# Shaping a minibinder for a blue copper protein

The starting design is a 76-residue minibinder modelled against a blue (type 1) copper domain-containing protein from Pseudomonadota. Its third helix lies across target Tyr63 and the stretch from isoleucine to leucine in the sequence below, while its first helix covers neighbouring loops.

Target: MGGRPDGSKVWFDPYGLLIRPGQTVRWTNEDKSNSHTATAYAPEIYDHPRRIPDGAEPFDSDYLLPGETFEVTLDVPGVYDYYCIPHELSGMVGRIIVADPGQTDFTGYPEDGLDQVILDGFPPIAEILKQGSVRKEG

Starting design: GLAPNEAEARLSNGDRVIVFQEGDQLPLDFRYFGRRRTEVFKSFLAVVASPLWKTLSKEDKYRISLAYQELPRRLQ

A model of the two together, with the target as the first chain:
């Protein structure tokens, strides 16, 4: 997690990631000027649209101070969209694909109810499958 | 109203939290407005790191996050 002191640009890095079922993802807030969260898109968490696989448990790191970490182990194959609660409308979003070996048949979620700045922030599924790790330019 | 670099959240008990986007020179303080107090913070990090944050419900933390999120973002 990173950002500028005034919050004008904030990010996950990488913001797209391909993993196998049972792998653990760790977020570390390395941004000395901001607090961040890693929060799944789910109706259980502030009535957000569901953008995680059916049967998957939603995750929420709560508000991380600089240097704090959060881990989640993801078992259900599918696409997991997540965001930073205070920076969602700044486009601070990310995507994890949990894939069995050789699995490539993933589809995105409906875009209803989300601002374009949010939708534009997600890395394309195809880029994640191709590269395994997608990072912000710059 | 609020200045362009300020965000206001209304808590469940009616208290207010005001967060500045670029508040290096602004003191942390709180004031009473009518029957409820107002707390002022120089940044979002300052509010999360504060003793007040530990007293807040998840819903009030979210209200502060939403108010902060509506501040204009600078491209510099």

All structures and binding effects described here are computed, and none has been measured. Each trial alters the best design so far. Changed residues always belong to the binder, and the partners they touch belong to the target.

## Trial 1: Phe44 to Val

Problem: Phe44 rests against target Ser35, Tyr63 and Pro86. What happens with the smaller valine?

Solution: The change is predicted to be neutral and is not kept. Val44 only grazes Ser35, so the ring's packing appears dispensable here.

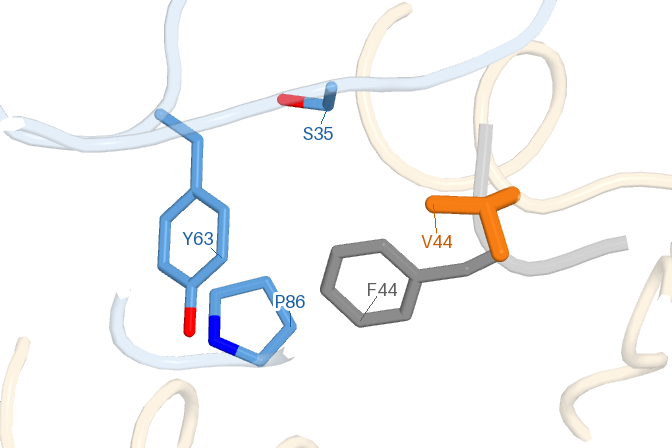
Phe44 to Val near Ser35, Tyr63 and Pro86, with the old side chain gray, the new one orange and target residues blue. Throughout, dashed lines are the polar contacts of just the one model drawn; a bond that most other predictions lack is treated as absent in the text.

## Trial 2: Ser65 to Arg

Problem: Ser65 hydrogen-bonds to target Tyr63 and sits against that ring and Pro86. How does arginine fare?

Solution: It is predicted to impair binding and is dropped. No reliable pose emerges, perhaps because the long side chain lacks room.

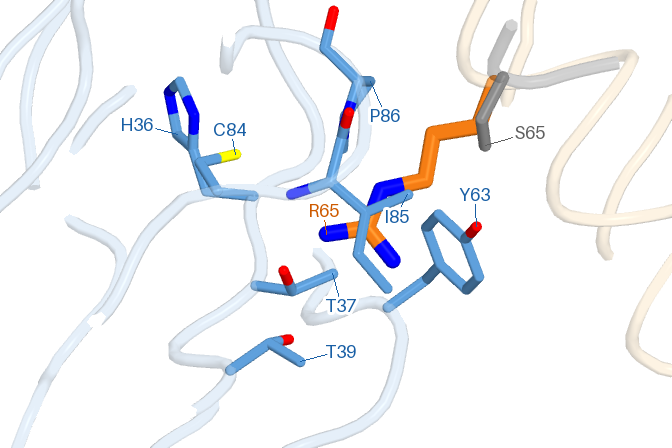
Ser65 to Arg, overlaid on the earlier pose near target Tyr63, Ile85 and Pro86.

## Trial 3: Val48 to Glu, Tyr62 to Arg, Arg74 to Lys

Problem: Val48 touches target Ser35 and Leu65, Tyr62 touches Tyr46 and Ile85, and Arg74 has no steady partner. What do these charged replacements do?

Solution: The variant underperforms in silico and is discarded. Its placement is uncertain; charges probably suit these largely nonpolar contacts poorly.

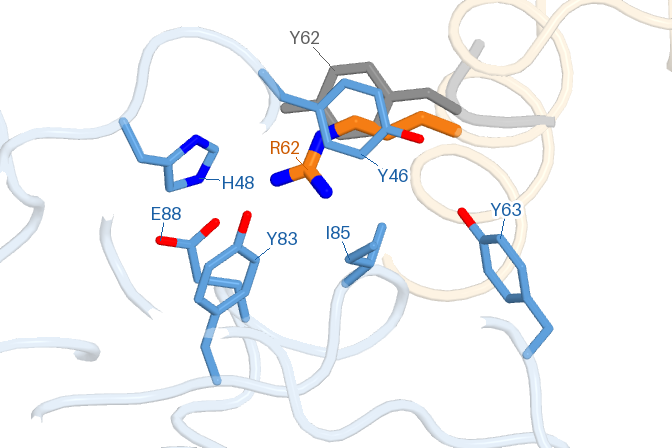
Tyr62 to Arg, overlaid on the earlier pose near target Tyr46 and Ile85.

## Trial 4: Phe44 to Leu, Ala49 to Leu, Lys58 to Tyr, Arg73 to Lys

Problem: Phe44 contacts target Ser35, Tyr63 and Pro86, and Ala49 skims Leu65. Lys58's backbone hydrogen-bonds to Tyr46, while Arg73 lacks a steady partner. How does this set perform?

Solution: The predicted effect is negative, so it is set aside. Without a dependable pose, no single change can be blamed.

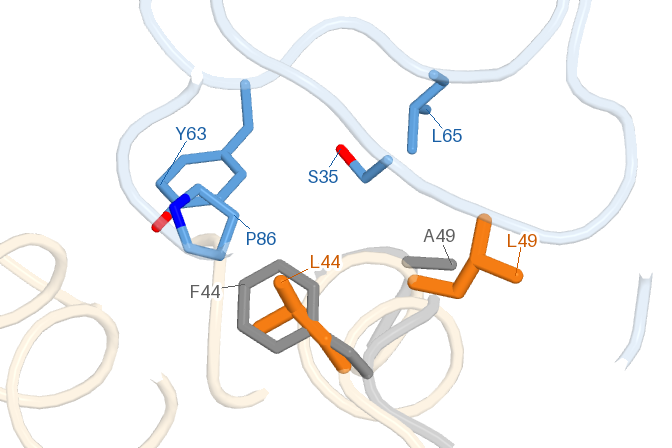
Phe44 to Leu and Ala49 to Leu near target Ser35, Tyr63, Leu65 and Pro86.

## Trial 5: Lys61 to Phe, Tyr68 to Phe, Gln69 to Glu, Arg73 to Glu

Problem: Lys61 leans on target Tyr63, and Tyr68 meets Pro86 and hydrogen-bonds to His87. Gln69 hydrogen-bonds to the backbone of Ile85, Glu88 and Leu89; Arg73 is unpaired. What follows from replacing them?

Solution: The set is predicted to be deleterious and is rejected. The binder finds no clear pose, possibly because Phe68 and Glu69 cannot donate side-chain hydrogen bonds.

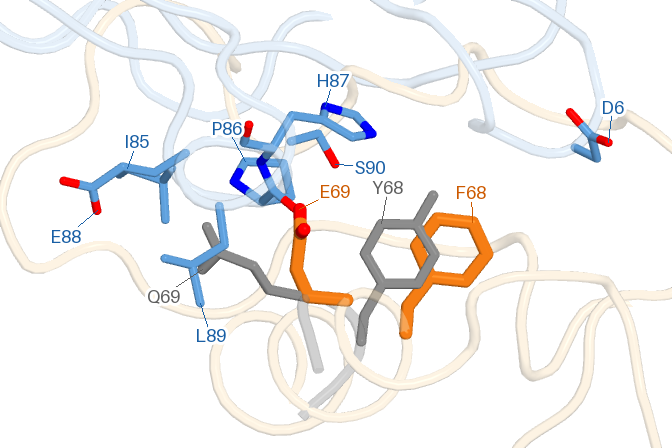
Gln69 to Glu and Tyr68 to Phe, overlaid on the earlier pose near target Ile85 through Ser90.

## Trial 6: Leu26 to Lys

Problem: Leu26 lies in a loop with no steady target contact. What does lysine do there?

Solution: It is predicted to improve binding, giving a new best design so far. Lys26 brushes target Asp6, Gly7 and Ser8, where its positive charge may complement the aspartate.

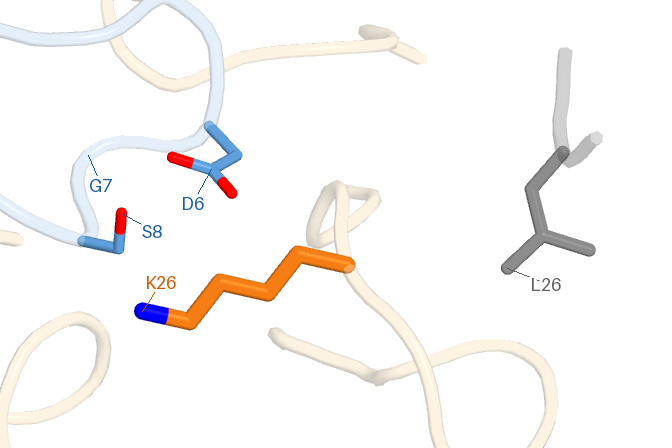
Leu26 to Lys near target Asp6, Gly7 and Ser8, with the old binder overlaid on the new pose.

## Trial 7: Lys26 to Ala, Leu45 to Lys, Ser65 to Glu

Problem: Lys26 brushes target Asp6 through Ser8, Leu45 covers Ser33, Asn34 and Pro66, and Ser65 hydrogen-bonds to Tyr63. How does the combination fare?

Solution: It is predicted to destabilize the complex severely and is dropped. The pose is unresolved; burying charges at 45 and 65 may be costly.

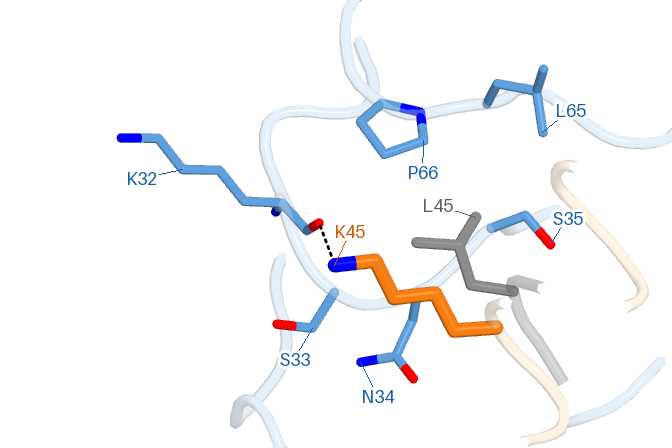
Leu45 to Lys near target Ser33, Asn34 and Pro66.

## Trial 8: Phe44 to Met, Lys58 to Val, Tyr62 to Phe, Ser65 to Thr

Problem: Between them, these residues contact target Ser35, Tyr46, Tyr63, Ile85 and Pro86. What is the effect of these mostly conservative swaps?

Solution: The variant greatly underperforms in silico and is not kept. No trustworthy pose shows why, though valine and threonine branch near the backbone and may strain the helix.

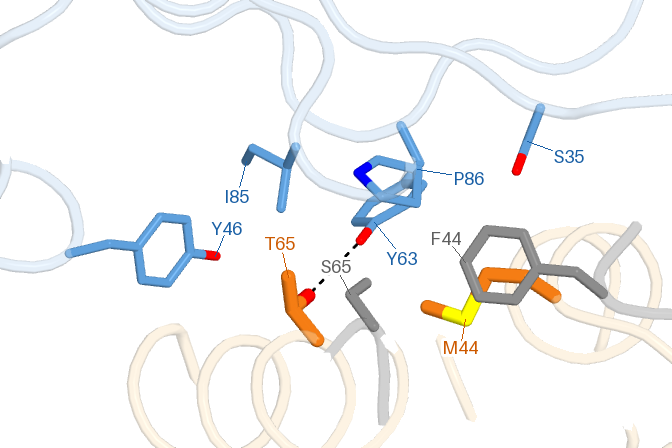
Ser65 to Thr and Phe44 to Met near target Ser35, Tyr63 and Pro86.

## Trial 9: Pro72 to Leu, Arg73 to Gln

Problem: Pro72 has no steady partner. Arg73 now lies against target Leu89 and forms a salt bridge with Asp115. What does changing both do?

Solution: The pair is predicted to be beneficial and is carried forward. Gln73 gives up the salt bridge but hydrogen-bonds to Ser90 and Leu89's backbone. Leu72 grazes Asp6, Pro86 and His87, and removing proline may also steady the helix.

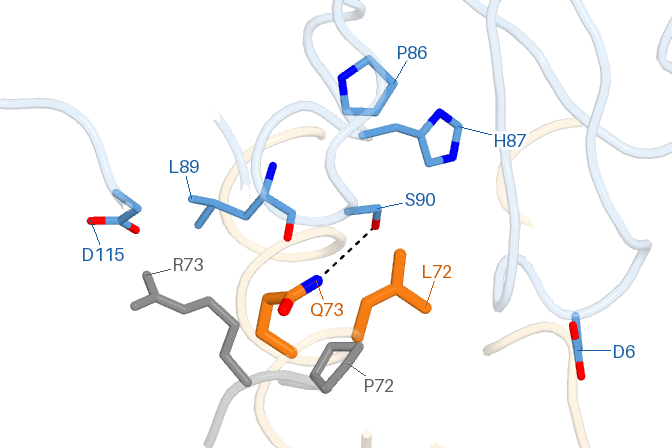
Arg73 to Gln and Pro72 to Leu near target Pro86, Leu89, Ser90 and Asp115.

## Trial 10: Leu66 to Met

Problem: Leu66, in the third helix, makes no steady target contact. How does methionine compare?

Solution: The predicted effect is negative, and leucine stays. Met66 reaches target Ile85 and binder Lys61 gains a salt bridge to Asp62, but binder Tyr68 loses Pro86. These mixed shifts offer no clear explanation.

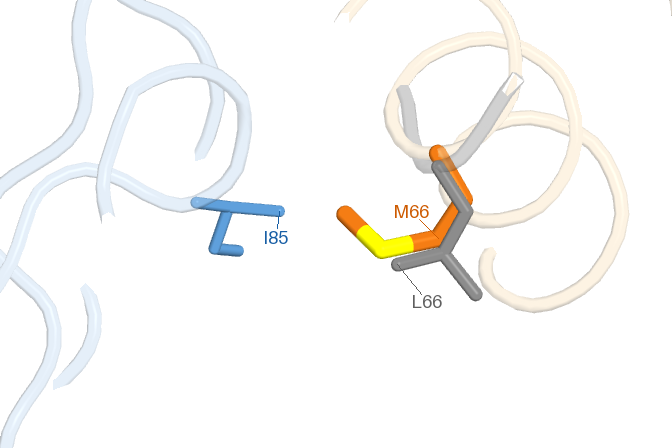
Leu66 to Met beside target Ile85.

## Trial 11: Lys58 to Asn, Ser65 to Trp, Gln69 to Ile, Gln73 to Tyr

Problem: The old residues hydrogen-bond, respectively, to target Tyr46, Tyr63, the backbone around Glu88, and Leu89 and Ser90. What comes of replacing them?

Solution: Predicted binding is badly impaired, and the set is discarded. No credible pose remains. Tryptophan probably crowds position 65, and isoleucine cannot reproduce glutamine's hydrogen bonds.

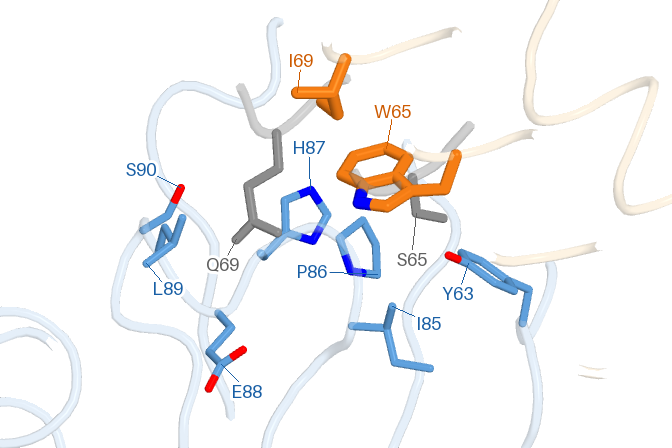
Ser65 to Trp and Gln69 to Ile near target Tyr63, Pro86 and Leu89.

## Trial 12: Arg36 to Leu

Problem: Arg36 occupies a loop without steady target contact. What does leucine do?

Solution: It underperforms in silico, so arginine stays. Leu36 also has no partner, and the contacts do not explain the decline.

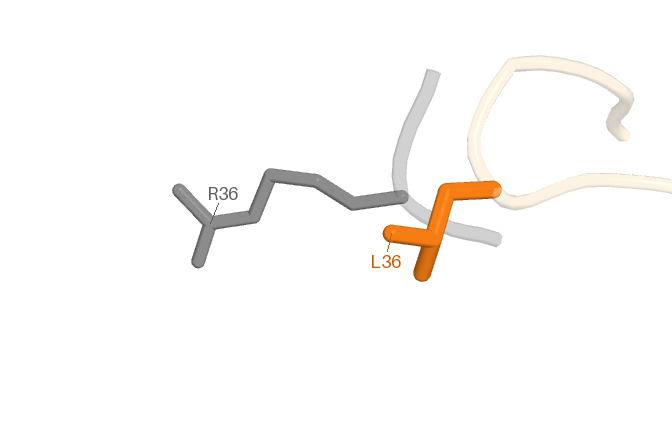
Arg36 to Leu, with no target residue close enough to draw.

## Trial 13: Ser65 to Lys

Problem: Ser65 still sits against target Tyr63 and Pro86. How does flexible lysine fare?

Solution: It is predicted to be strongly deleterious and is rejected. As with arginine, the pose is uncertain, suggesting little space for a long, charged side chain.

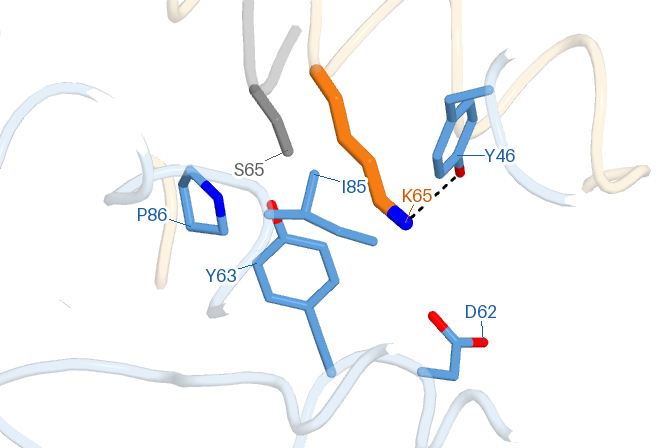
Ser65 to Lys near target Tyr63, Ile85 and Pro86.

## Trial 14: Phe20 to Tyr, Pro27 to Phe, Val40 to Tyr, Leu66 to Met

Problem: Pro27 skims target Pro5 and Asp6, while the others have no steady partners. What happens when all four change?

Solution: The variant outperforms in silico and becomes the best design so far. Phe27 settles against Pro5 and Asp6, Met66 meets Ile85, and neither new tyrosine engages the target. Since Met66 alone was unfavorable, the gain probably depends on its companions.

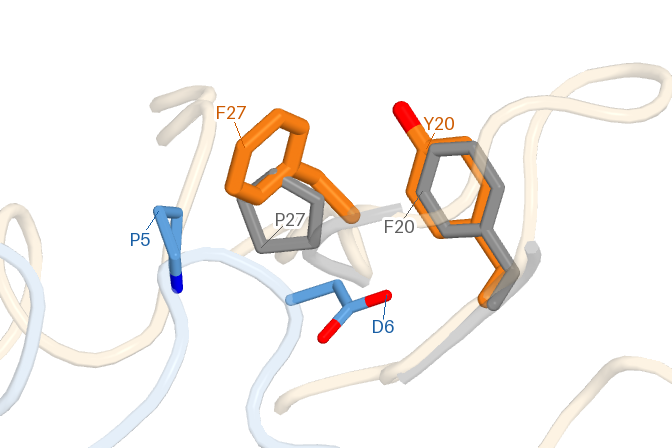
Pro27 to Phe and Phe20 to Tyr, with target Pro5 and Asp6.

## Trial 15: Lys26 to Leu, Tyr62 to Leu

Problem: Lys26 now rests on target Asp6, and Tyr62 spans Tyr46 and Ile85. How do leucines compare?

Solution: They are predicted to destabilize the complex greatly and are dropped. Leu62 keeps Tyr46 but loses Ile85, while Leu26 and binder Phe27 leave the target. Losses at both patches probably contribute.

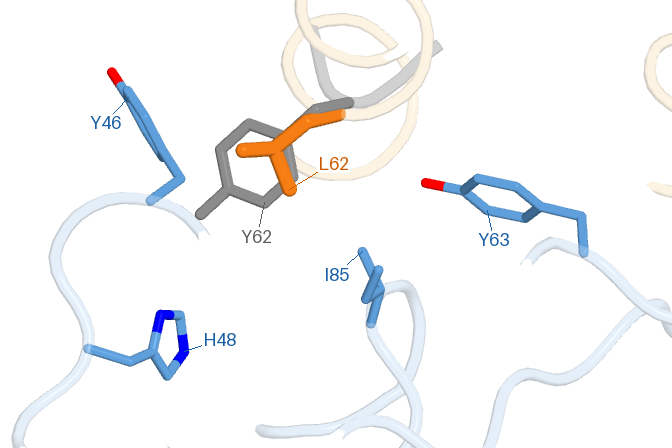
Tyr62 to Leu near target Tyr46 and Ile85.

## Trial 16: Phe27 to Ile, Lys58 to Leu, Lys61 to Glu, Tyr68 to Glu

Problem: These residues touch, respectively, target Pro5 and Asp6, Tyr46, Tyr63, and Pro86. What does this set do?

Solution: The predicted effect is strongly negative, so nothing is kept. No pose is dependable; trading away lysines and adding glutamates near target Asp60 and Asp62 may cause repulsion.

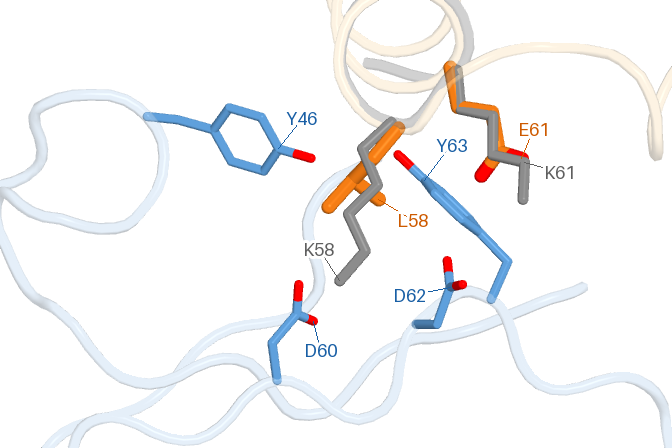
Lys58 to Leu and Lys61 to Glu, overlaid on the earlier pose near target Asp60, Asp62 and Tyr63.

## Trial 17: Gln21 to Lys, Glu39 to Tyr, Ser65 to Ala

Problem: Gln21 and Glu39 lack steady partners here, while Ser65 hydrogen-bonds to target Tyr63 and touches Pro86. How does this trio fare?

Solution: It is predicted to improve binding and is carried forward. Ala65 nestles against Tyr63 without the hydrogen bond, while Lys21 and Tyr39 make no steady contact. Small, helix-favoring alanine plausibly fits well, though its contribution is not isolated.

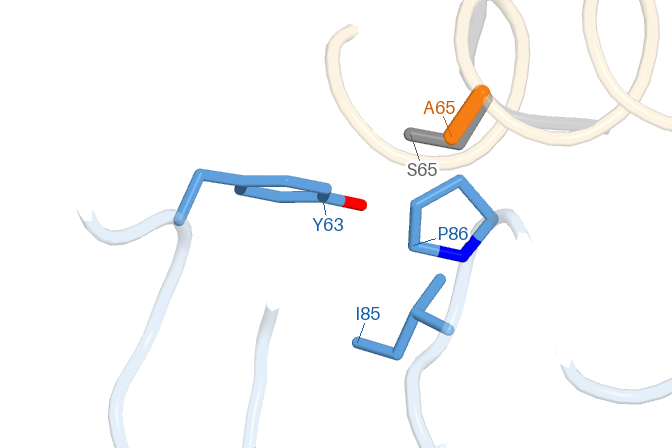
Ser65 to Ala near target Tyr63, Ile85 and Pro86.

## Trial 18: Lys26 to Met, Phe27 to Tyr, Gln76 to Asn

Problem: Lys26 touches target Asp6, Phe27 touches Pro5 and Ser33, and Gln76 touches Ser8. What do similarly shaped replacements do?

Solution: The variant underperforms heavily in silico and is discarded. All three positions lose steady contact, suggesting that this edge of the interface matters.

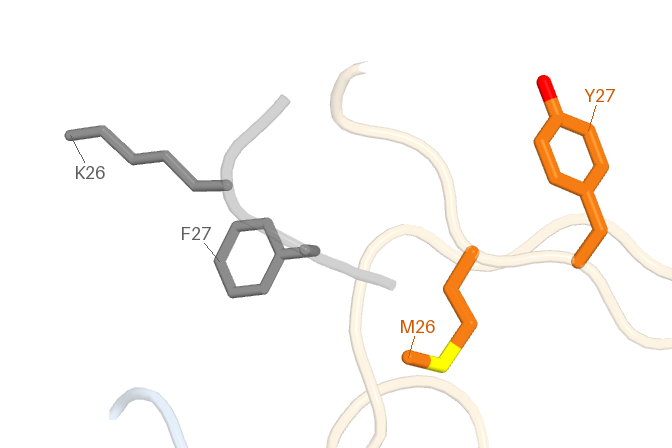
Phe27 to Tyr and Lys26 to Met, with the old binder overlaid on the new pose and no target residue close enough to draw.

## What this target wants from a binder

The overall best comes from trial 17 and combines the changes of trials 6, 9, 14 and 17. It far outperforms the start in silico, with a confidently predicted interface.

Final design: GLAPNEAEARLSNGDRVIVYKEGDQKFLDFRYFGRRRTYYFKSFLAVVASPLWKTLSKEDKYRIAMAYQELLQRLQ

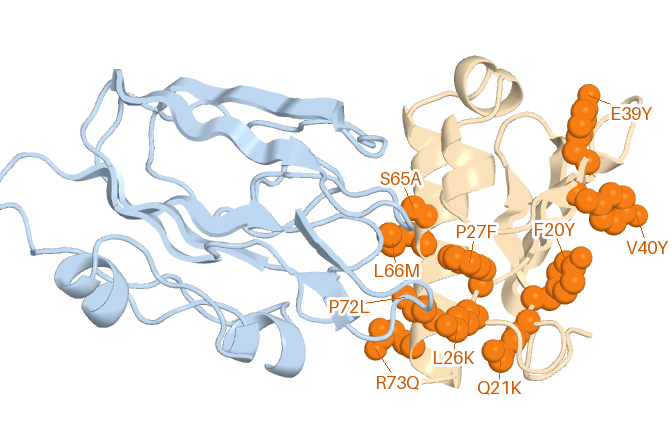
The final complex, with the target pale blue, the binder pale orange and changed side chains as orange spheres.

The predictions favor a small residue at binder position 65, against target Tyr63, with aromatic Trp53, Tyr62 and Tyr68 covering the surface formed by target Tyr46, Tyr63 and Ile85 through His87. Binder Leu45 and Val48 add nonpolar packing around target Ser35, Leu65 and Pro66, while position 44 tolerates valine.

They also favor glutamines at 69 and 73 for hydrogen bonds along target Glu88 through Ser90, lysines at 26 and 58 near target Asp6 and Asp60, and Phe27 against target Pro5. Long or charged side chains at 65 are the clearest thing to avoid. Charges in the nonpolar patches and acids facing the target's aspartates also look unfavorable, although that evidence comes from combined changes.